# Tuning a minibinder against a HEPN AbiU2-like protein

The target is a HEPN AbiU2-like domain-containing protein from Actinomycetes.

Target sequence: MLEQAAENVKLGLERDSEVYRGFTQLQFFILTVDFDMRVMLRALLADPQNRLTAEKFLALTLEEAEESAGRMVNAVSKAMRTLPNDTGIHLFDITKFDEAVRAFKQAMSEMRDDKEFNKTLRLIRNTVSGHIVGDEVGVQNSAIWVLTRKGVPRDIDGVLRSQIVYYAIATLKALSEFAQGLQRTLRA

Starting binder: MSLFEFFKKGWKQFVDSLSDRDWPSGDDDSDVDDFFDKLISIVNKGMDEASKSSDKKEKKKIKKKTRKGVRELLDKKDDEKEKKKKK

The predicted pose of the binder on its target:
Amino acid sequence: MLEQAAENVKLGLERDSEVYRGFTQLQFFILTVDFDMRVMLRALLADPQNRLTAEKFLALTLEEAEESAGRMVNAVSKAMRTLPNDTGIHLFDITKFDEAVRAFKQAMSEMRDDKEFNKTLRLIRNTVSGHIVGDEVGVQNSAIWVLTRKGVPRDIDGVLRSQIVYYAIATLKALSEFAQGLQRTLRA
Amino acid sequence: MSLFEFFKKGWKQFVDSLSDRDWPSGDDDSDVDDFFDKLISIVNKGMDEASKSSDKKEKKKIKKKTRKGVRELLDKKDDEKEKKKKK
Repeated sequence: MLEQAAENVKLGLERDSEVYRGFTQLQFFILTVDFDMRVMLRALLADPQNRLTAEKFLALTLEEAEESAGRMVNAVSKAMRTLPNDTGIHLFDITKFDEAVRAFKQAMSEMRDDKEFNKTLRLIRNTVSGHIVGDEVGVQNSAIWVLTRKGVPRDIDGVLRSQIVYYAIATLKALSEFAQGLQRTLRA
Repeated sequence: MSLFEFFKKGWKQFVDSLSDRDWPSGDDDSDVDDFFDKLISIVNKGMDEASKSSDKKEKKKIKKKTRKGVRELLDKKDDEKEKKKKK
């Protein structure tokens, strides 16, 4: 599958088409995220020693996946609307494309609207990247918790893990449905 | 076959691969595979049940129950690992 996605990227680059190139980039992105998330979900379940690393990876991916896909979608949409001589315009149905994008955004809406979960995701990202703001004890304890999961009751730690796993699987389903919607944009 | 038809064929194979639950793994622990399948089933069933309801309160209840089921399965896995370590 990755070999086919890489070949499709080469095909997009060989054609003088931003629309075609954007679709091949979306394909590669979706495939990469899906593969990496499945690998990390298995790692999380296989060995307790991998749990913290797998959870951090999944959380970072969950925080960025929809936004990253959105940037690629916006590039395709812009090309379709502003480049009337793009050779890809006649190969891809813009109405079906807009429908697929709308459906994907709706499928991701539960996670996007979960304010407390998103607050936790941002904390994890800031801790991993070293962007911890403030020097209050509460911020330091949160960073220690993210890195070690110490000092947090088991029921709270279990809730976070279950949320990460739940949203990871929901995102896998949303990405699969998005790829199916994008498939419908490919003209005969 | 035109380049675009080759691309469409590749896209179909890509879509099919996303539906396949068997991805390359480095571990042949069948217990892990069973738990992964159970987690996927719980989440997919819960989301399908929620999608059939038009009542927002019922949808929230179904999703909350689904998240609790995921939590319980994960806790069972941890408890089984702890027992194996002690033996």

Every structure and outcome here is computed, with nothing measured in the lab.

## Phe14Tyr and Asp79Glu

In the Phe14Tyr/Asp79Glu mutant, predicted binding is weaker than in the baseline, our starting design. Phe14, on the binder's first helix, lies against target Gln27, Ile30, Leu31 and Ala179. Tyrosine trades Gln27 for Met1 and brings a hydroxyl into largely nonpolar surroundings. On the third helix, Glu79 loses the aspartate's salt bridge to target Arg154. Either change could be responsible.

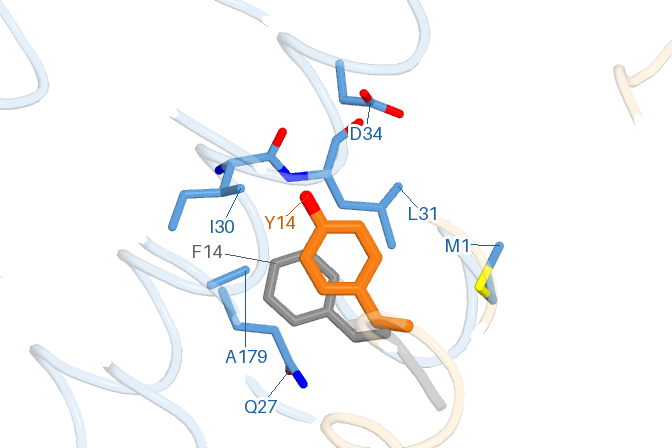
Phe14Tyr, with the old side chain gray, the new one orange and target residues, including Gln27, Ile30 and Leu31, blue. Only one of the repeated predictions is pictured each time, with dashes for its possible hydrogen bonds; a bond that most other predictions lack is treated as absent in the text.

## Phe7Tyr, Arg67Gln and Leu74Lys

Together, Phe7Tyr, Arg67Gln and Leu74Lys appear to disfavor binding in the model. Tyr7 hydrogen-bonds to target Thr24 but leaves Leu186. Neutral Gln67 gives up the arginine's salt bridges to target Glu110 and Asp114. Lys74 reaches target Glu55 but abandons the leucine's contacts with Ser162 and Val165. The new polar interactions apparently fail to cover the losses.

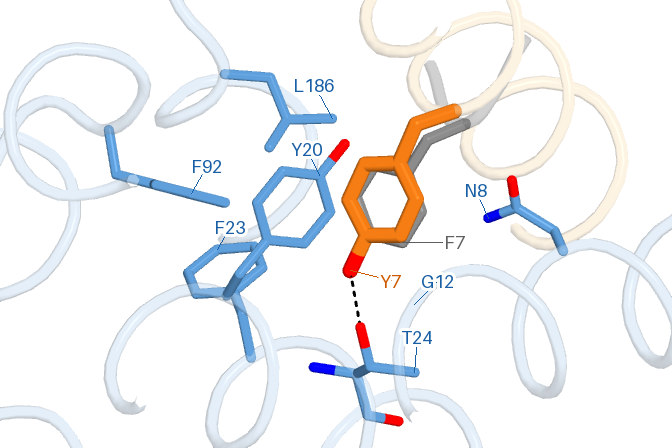
Phe7Tyr near target Tyr20, Thr24, Phe92 and Leu186.

## Val70Tyr and Leu74Tyr

With Val70Tyr and Leu74Tyr, predicted affinity falls sharply. The original residues sit a turn apart on the binder's third helix, both touching target Ser162 and Val165. Each tyrosine makes a hydrogen bond, Tyr70 to the target's Ser162 backbone and Tyr74 to its Arg51, but neither touches Val165. I suspect the rings are too bulky for this close fit.

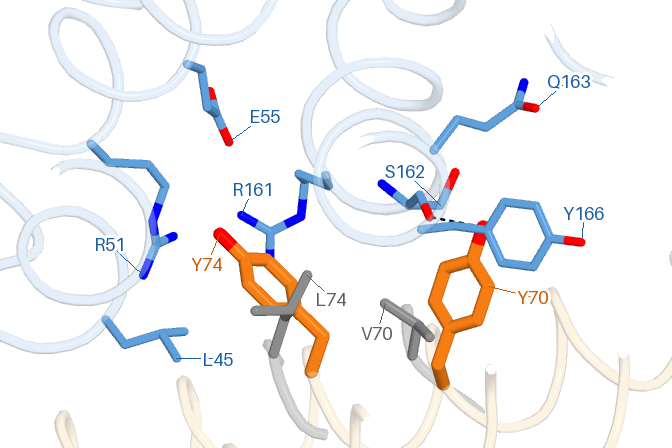
Val70Tyr and Leu74Tyr with target Arg51, Arg161, Ser162 and Tyr166.

## Leu74Phe and Asp78Thr

The Leu74Phe/Asp78Thr mutant has lower predicted affinity than the baseline. Phe74 keeps target Val165 and adds Leu44, but loses Ser162 and a backbone hydrogen bond to Arg161. Uncharged Thr78 cannot reproduce the aspartate's salt bridge to target Arg161. With both changed, we cannot blame the ring alone.

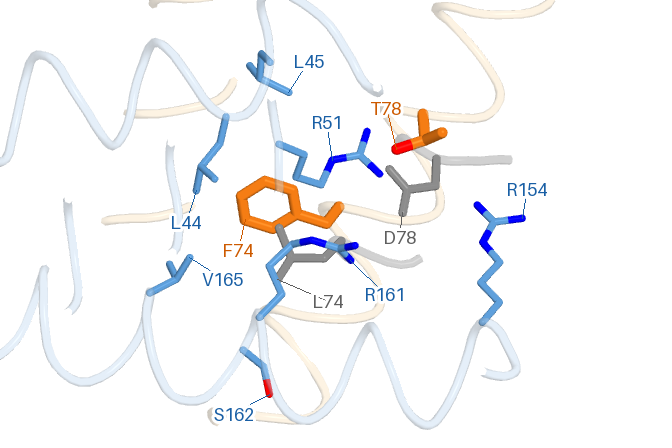
Leu74Phe and Asp78Thr near target Leu44, Arg161 and Val165.

## Phe6Ala, Leu18Tyr and Leu74Lys

In the Phe6Ala/Leu18Tyr/Leu74Lys mutant, modelled binding is weaker. Ala6 loses contact with target Leu11. Tyr18, late in the first helix, keeps target Ser176 and gains Ile30, but loses Asp34 and the backbone hydrogen bond to Arg38. Lys74 again pairs with target Glu55, though nearby Arg51 may repel it.

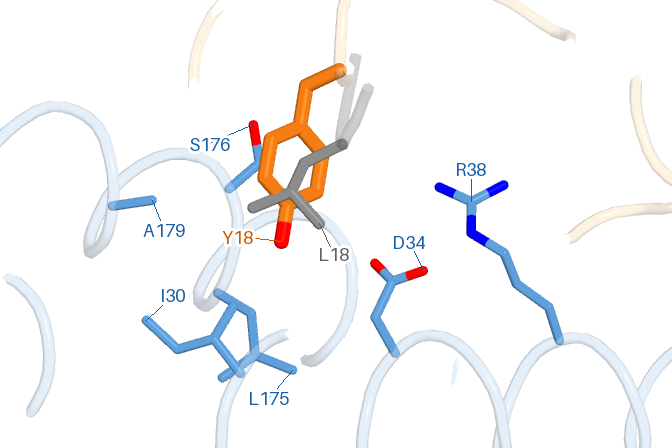
Leu18Tyr among target Ile30, Asp34, Arg38 and Ser176.

## Phe14Thr, Val43Leu and Asp48Glu

As a set, Phe14Thr, Val43Leu and Asp48Glu are predicted to disfavor binding. Thr14 hydrogen-bonds to target Gln27 but no longer reaches Ile30 or Ala179. On the second helix, Leu43 preserves the valine's contacts with target Tyr166 and Ile169, while Glu48 loses the salt bridge to Lys173. Both replacements of Phe14 add a hydroxyl and shed a contact, suggesting that the plain ring fits better.

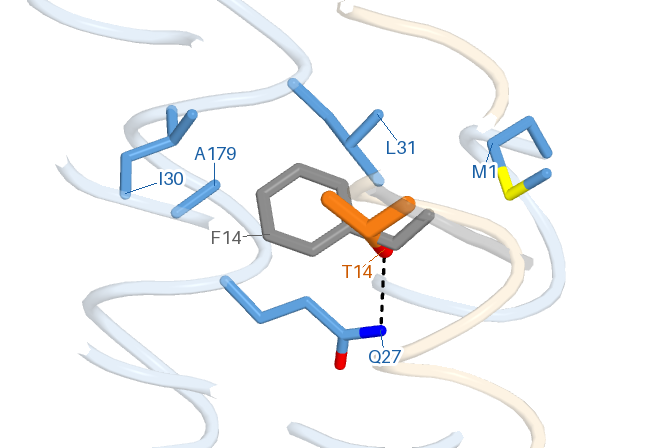
Phe14Thr beside target Gln27, Ile30, Leu31 and Ala179.

## Ser25Glu and Phe35His

With Ser25Glu and Phe35His, predicted affinity holds about steady. In the binder's loop, Glu25 loses the serine's hydrogen bond to target Arg42 and, despite its charge, finds no lasting partner. His35, on the second helix, rests against target Leu45, which the phenylalanine only grazes. The changes may be minor, or may cancel.

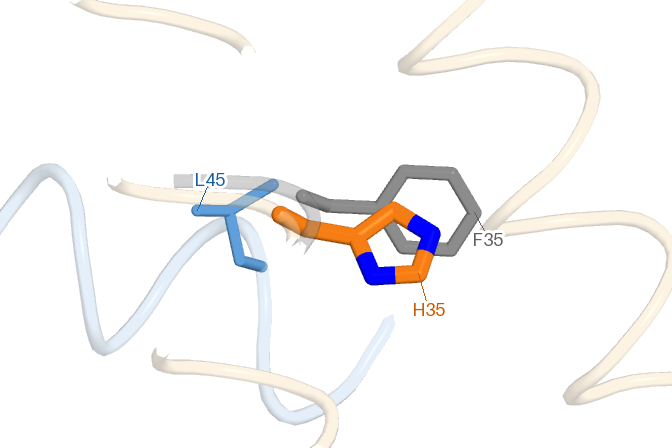
Phe35His next to target Leu45.

## Arg67Lys and Arg71Gln

The Arg67Lys/Arg71Gln mutant roughly matches the baseline in predicted affinity. Lys67 loses target Asp114 but keeps the Glu110 salt bridge and its contacts with Tyr166 and Tyr167, so a positive charge seems to do most of the job. Gln71 exchanges target Asp155 and Gly158 for Val159 while staying on Ser162.

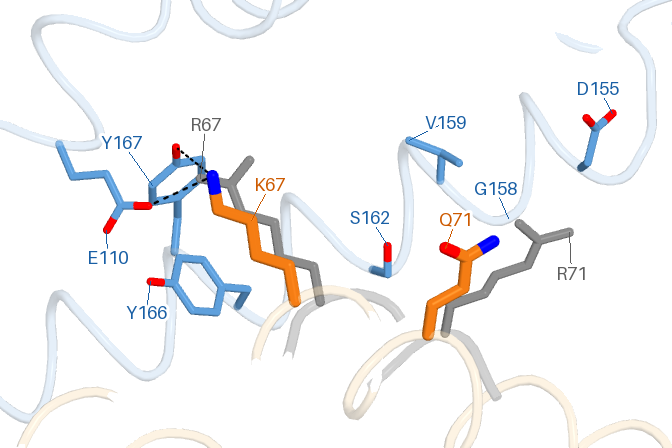
Arg67Lys and Arg71Gln with target Glu110, Asp155, Ser162 and Tyr167.

## Phe6Ser and Asp78Glu

In the Phe6Ser/Asp78Glu mutant, predicted binding is about as strong as in the baseline. Ser6 only brushes target Leu11, suggesting that the original ring contributes little. Glu78 switches its salt bridge from target Arg161 to Arg51, so this basic patch appears to accept either acid. Binder Asp79 also loses target Arg154, without evident cost.

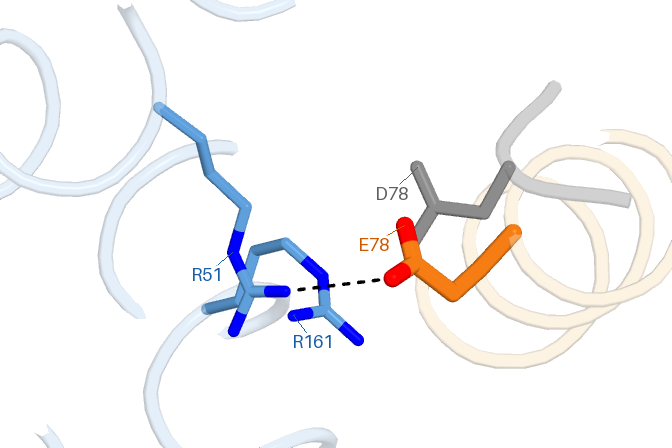
Asp78Glu with target Arg51 and Arg161.

## Phe6Leu and Ser25Phe

Together, Phe6Leu and Ser25Phe appear binding-neutral in the model. Leu6 has no persistent contact, again marking this position as peripheral. Phe25 swaps the hydrogen bond to target Arg42 for nonpolar contact with target Phe35 and Val39. Neither replacement of Ser25 suggests that its hydrogen bond is essential.

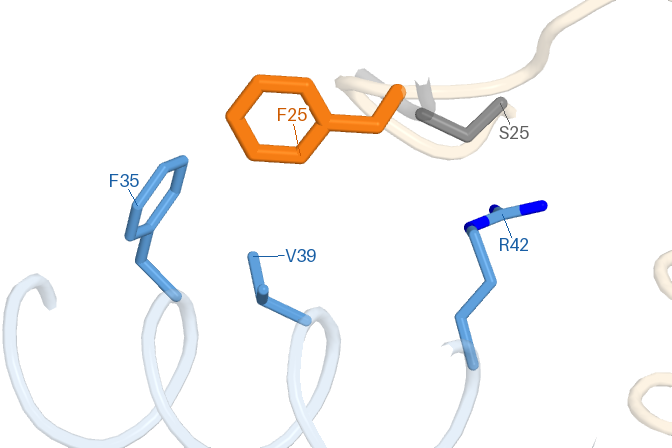
Ser25Phe near target Phe35, Val39 and Arg42.

## Leu3Gln and Asn44His

With Leu3Gln and Asn44His, predicted affinity rises, and this mutant becomes the baseline. Gln3, near the binder's N-terminus, leaves target Leu11 and only skims Tyr20. On the second helix, His44 lies against target Lys173, which the asparagine hardly reaches. The ring may cover the lysine's long side chain better, but binder Asp48 loses its bridge to that lysine, so the contacts do not clearly explain the gain.

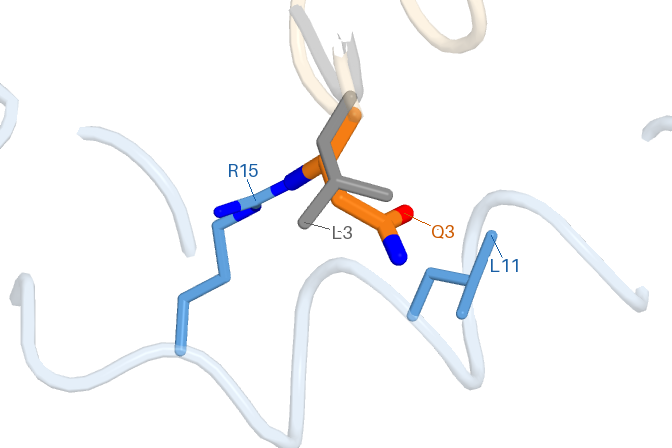
Leu3Gln with target Leu11 and Arg15.

## Trp23Phe, Lys63Arg and Lys81Arg

The Trp23Phe/Lys63Arg/Lys81Arg mutant has higher predicted affinity than the baseline and takes its place. The binder's loop residue 23 moves from target Arg38 to target Phe35 and Val39, a natural setting for a phenyl ring, while binder Pro24 leaves that patch. Arg63 preserves the salt bridge to target Glu110. Arg81 keeps the hydrogen bond to the target's Ala46 backbone and adds contact with Pro48. The new nonpolar contacts plausibly help, though no replacement is tested alone.

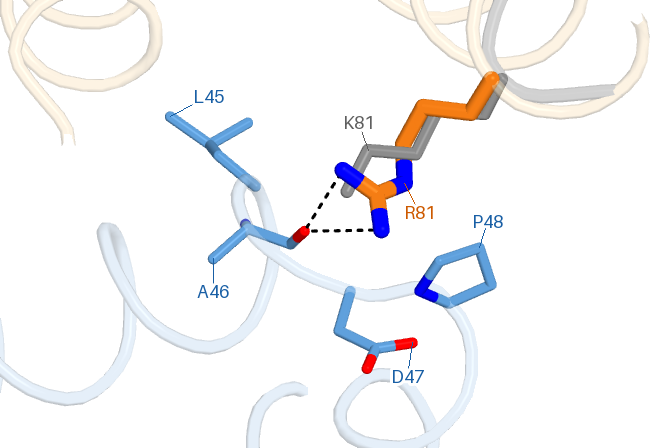
Lys81Arg beside target Ala46, Asp47 and Pro48.

## Phe7Arg, Trp11Met and Ser19Gln

In the Phe7Arg/Trp11Met/Ser19Gln mutant, predicted binding is weaker than in the baseline. Arg7 all but leaves the hydrophobic patch of target Tyr20, Phe23 and Leu186. Met11 keeps target Leu182, Gln183 and Leu186, but loses Phe23, Gln27 and the tryptophan's hydrogen bond to the Ala179 backbone. Gln19 makes only glancing contacts. Losing the first helix's rings is the likely cost.

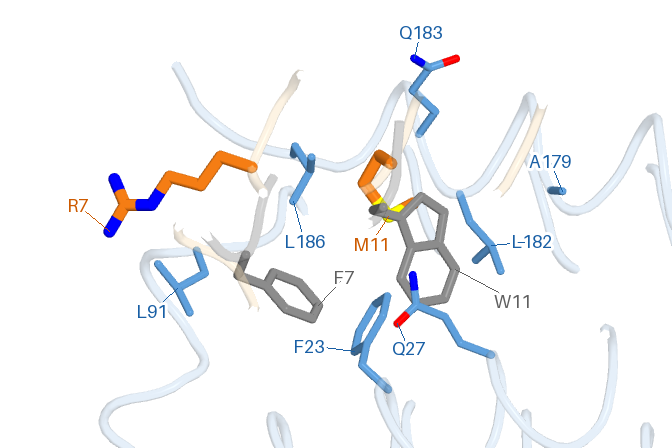
Phe7Arg and Trp11Met with target Phe23, Gln27, Ala179 and Leu186.

## Phe4Lys, Arg21Pro and Arg81Met

Combined, Phe4Lys, Arg21Pro and Arg81Met are predicted to disfavor binding. Lys4 hydrogen-bonds to the backbone of target Arg187 and Ala188, but gives up Tyr20, Phe92 and Leu186, a patch better suited to a ring. Pro21 removes the loop's salt bridge to target Asp34. Met81 keeps target Pro48 but its side chain cannot donate a hydrogen bond to Ala46.

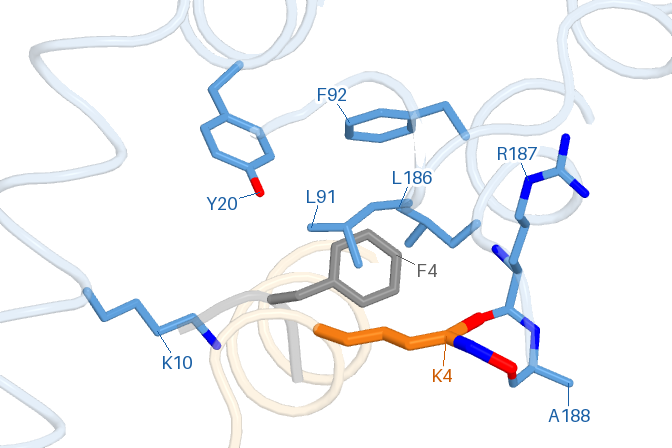
Phe4Lys near target Tyr20, Leu91, Phe92 and Leu186.

## Phe7Arg and Gly10Phe

With Phe7Arg and Gly10Phe, predicted affinity falls. Arg7 again loses target Tyr20 and Phe23, and the binder's nearby Phe4 slips off target Phe92 and Leu186. Phe10 reaches target Gln27, where glycine has no stable contact, but evidently does not make up the difference.

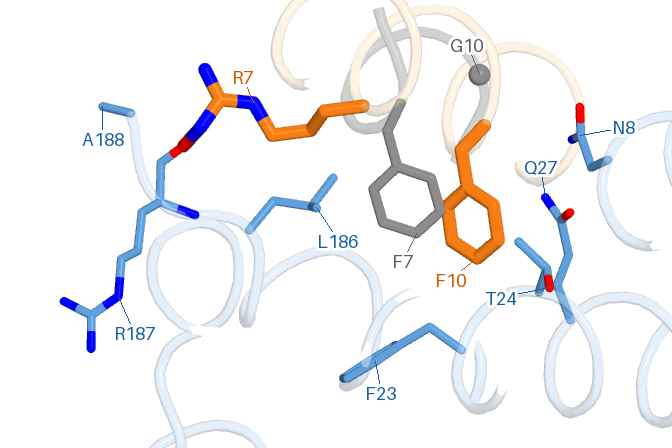
Phe7Arg and Gly10Phe with target Phe23, Gln27 and Leu186.

## Gln3Glu, Arg63Ile and Arg67Ala

The Gln3Glu/Arg63Ile/Arg67Ala mutant has lower predicted affinity than the baseline. Glu3 gains a salt bridge to target Arg15. However, Ile63 and Ala67 cannot pair with target Glu110 and Asp114, and Ala67 also loses Tyr166 and Tyr167. Binder Lys59 picks up Glu110, apparently not enough for an acidic patch that favors positive partners.

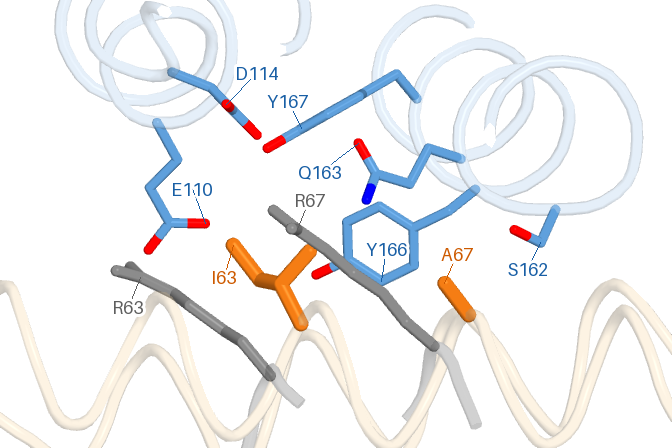
Arg63Ile and Arg67Ala facing target Glu110, Asp114, Tyr166 and Tyr167.

## Gly10Phe and Pro24Ala

In the Gly10Phe/Pro24Ala mutant, modelled binding is about as strong as in the baseline. Phe10 touches target Met1, Gln4, Ala5 and Gln27 without evident benefit, and neither proline nor alanine at binder position 24 holds a contact. Since Phe10 is tolerated here, Phe7Arg is the likelier cause of their earlier joint loss.

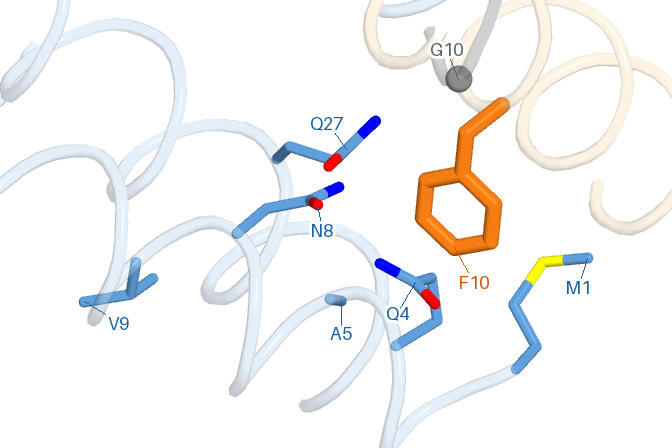
Gly10Phe near target Met1, Gln4, Ala5 and Gln27.

## Gln13Trp and Arg67Lys

Together, Gln13Trp and Arg67Lys appear binding-neutral in the model. Gln13 has no lasting contact in this baseline, and tryptophan merely grazes target Gln4. Lys67 retains the salt bridges to target Glu110 and Asp114 and the hydrogen bond to Tyr167, again standing in for arginine.

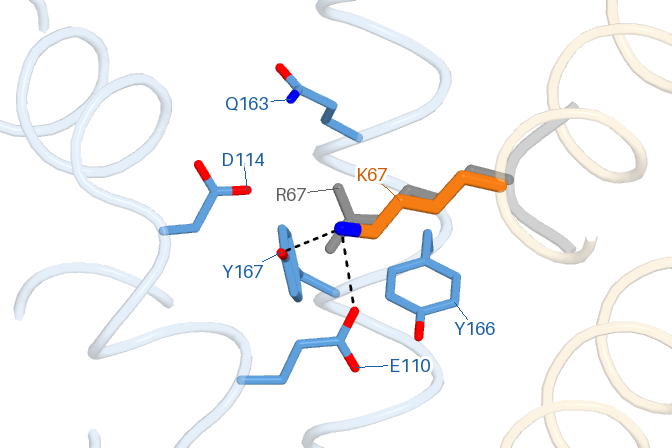
Arg67Lys with target Glu110, Asp114, Tyr166 and Tyr167.

## What the target wants

The best design carries Leu3Gln, Trp23Phe, Asn44His, Lys63Arg and Lys81Arg. Its interface is confidently modelled, and it is predicted to bind better than the starting design.

Final binder: MSQFEFFKKGWKQFVDSLSDRDFPSGDDDSDVDDFFDKLISIVHKGMDEASKSSDKKEKKKIRKKTRKGVRELLDKKDDEREKKKKK

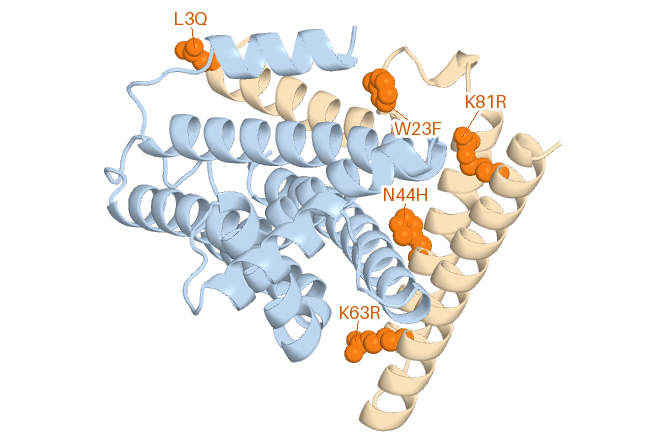
The final complex, with the target pale blue, the binder pale orange and side chains that differ from the start as orange spheres.

The predictions favor an aromatic face on the binder's first helix. Phe4, Phe7, Trp11 and Phe14 cover a largely nonpolar target surface including Tyr20, Phe23, Ile30, Leu31, Phe92 and Leu186, with binder Leu18 extending the face. The second helix lays Phe36, Ile40 and Val43 around target Ile169, and the third fits compact Val70 and Leu74 against target Ser162 and Val165.

Around this core, the models favor complementary charge: positive residues at binder positions 63 and 67 for target Glu110 and Asp114, and an acid at binder position 78 for target Arg161 or Arg51. Binder Phe23, His44 and Arg81 add contacts at the edges, though each arrives with other replacements. Binder positions 6, 10, 13, 24 and 25 look permissive.

As far as these combined replacements can show, the things to avoid are polar or charged substitutes for the core rings, bulky residues at binder positions 70 and 74, lysine at 74, and a neutral residue at 67. Here, a new hydrogen bond seldom appears to repay the loss of a good nonpolar fit.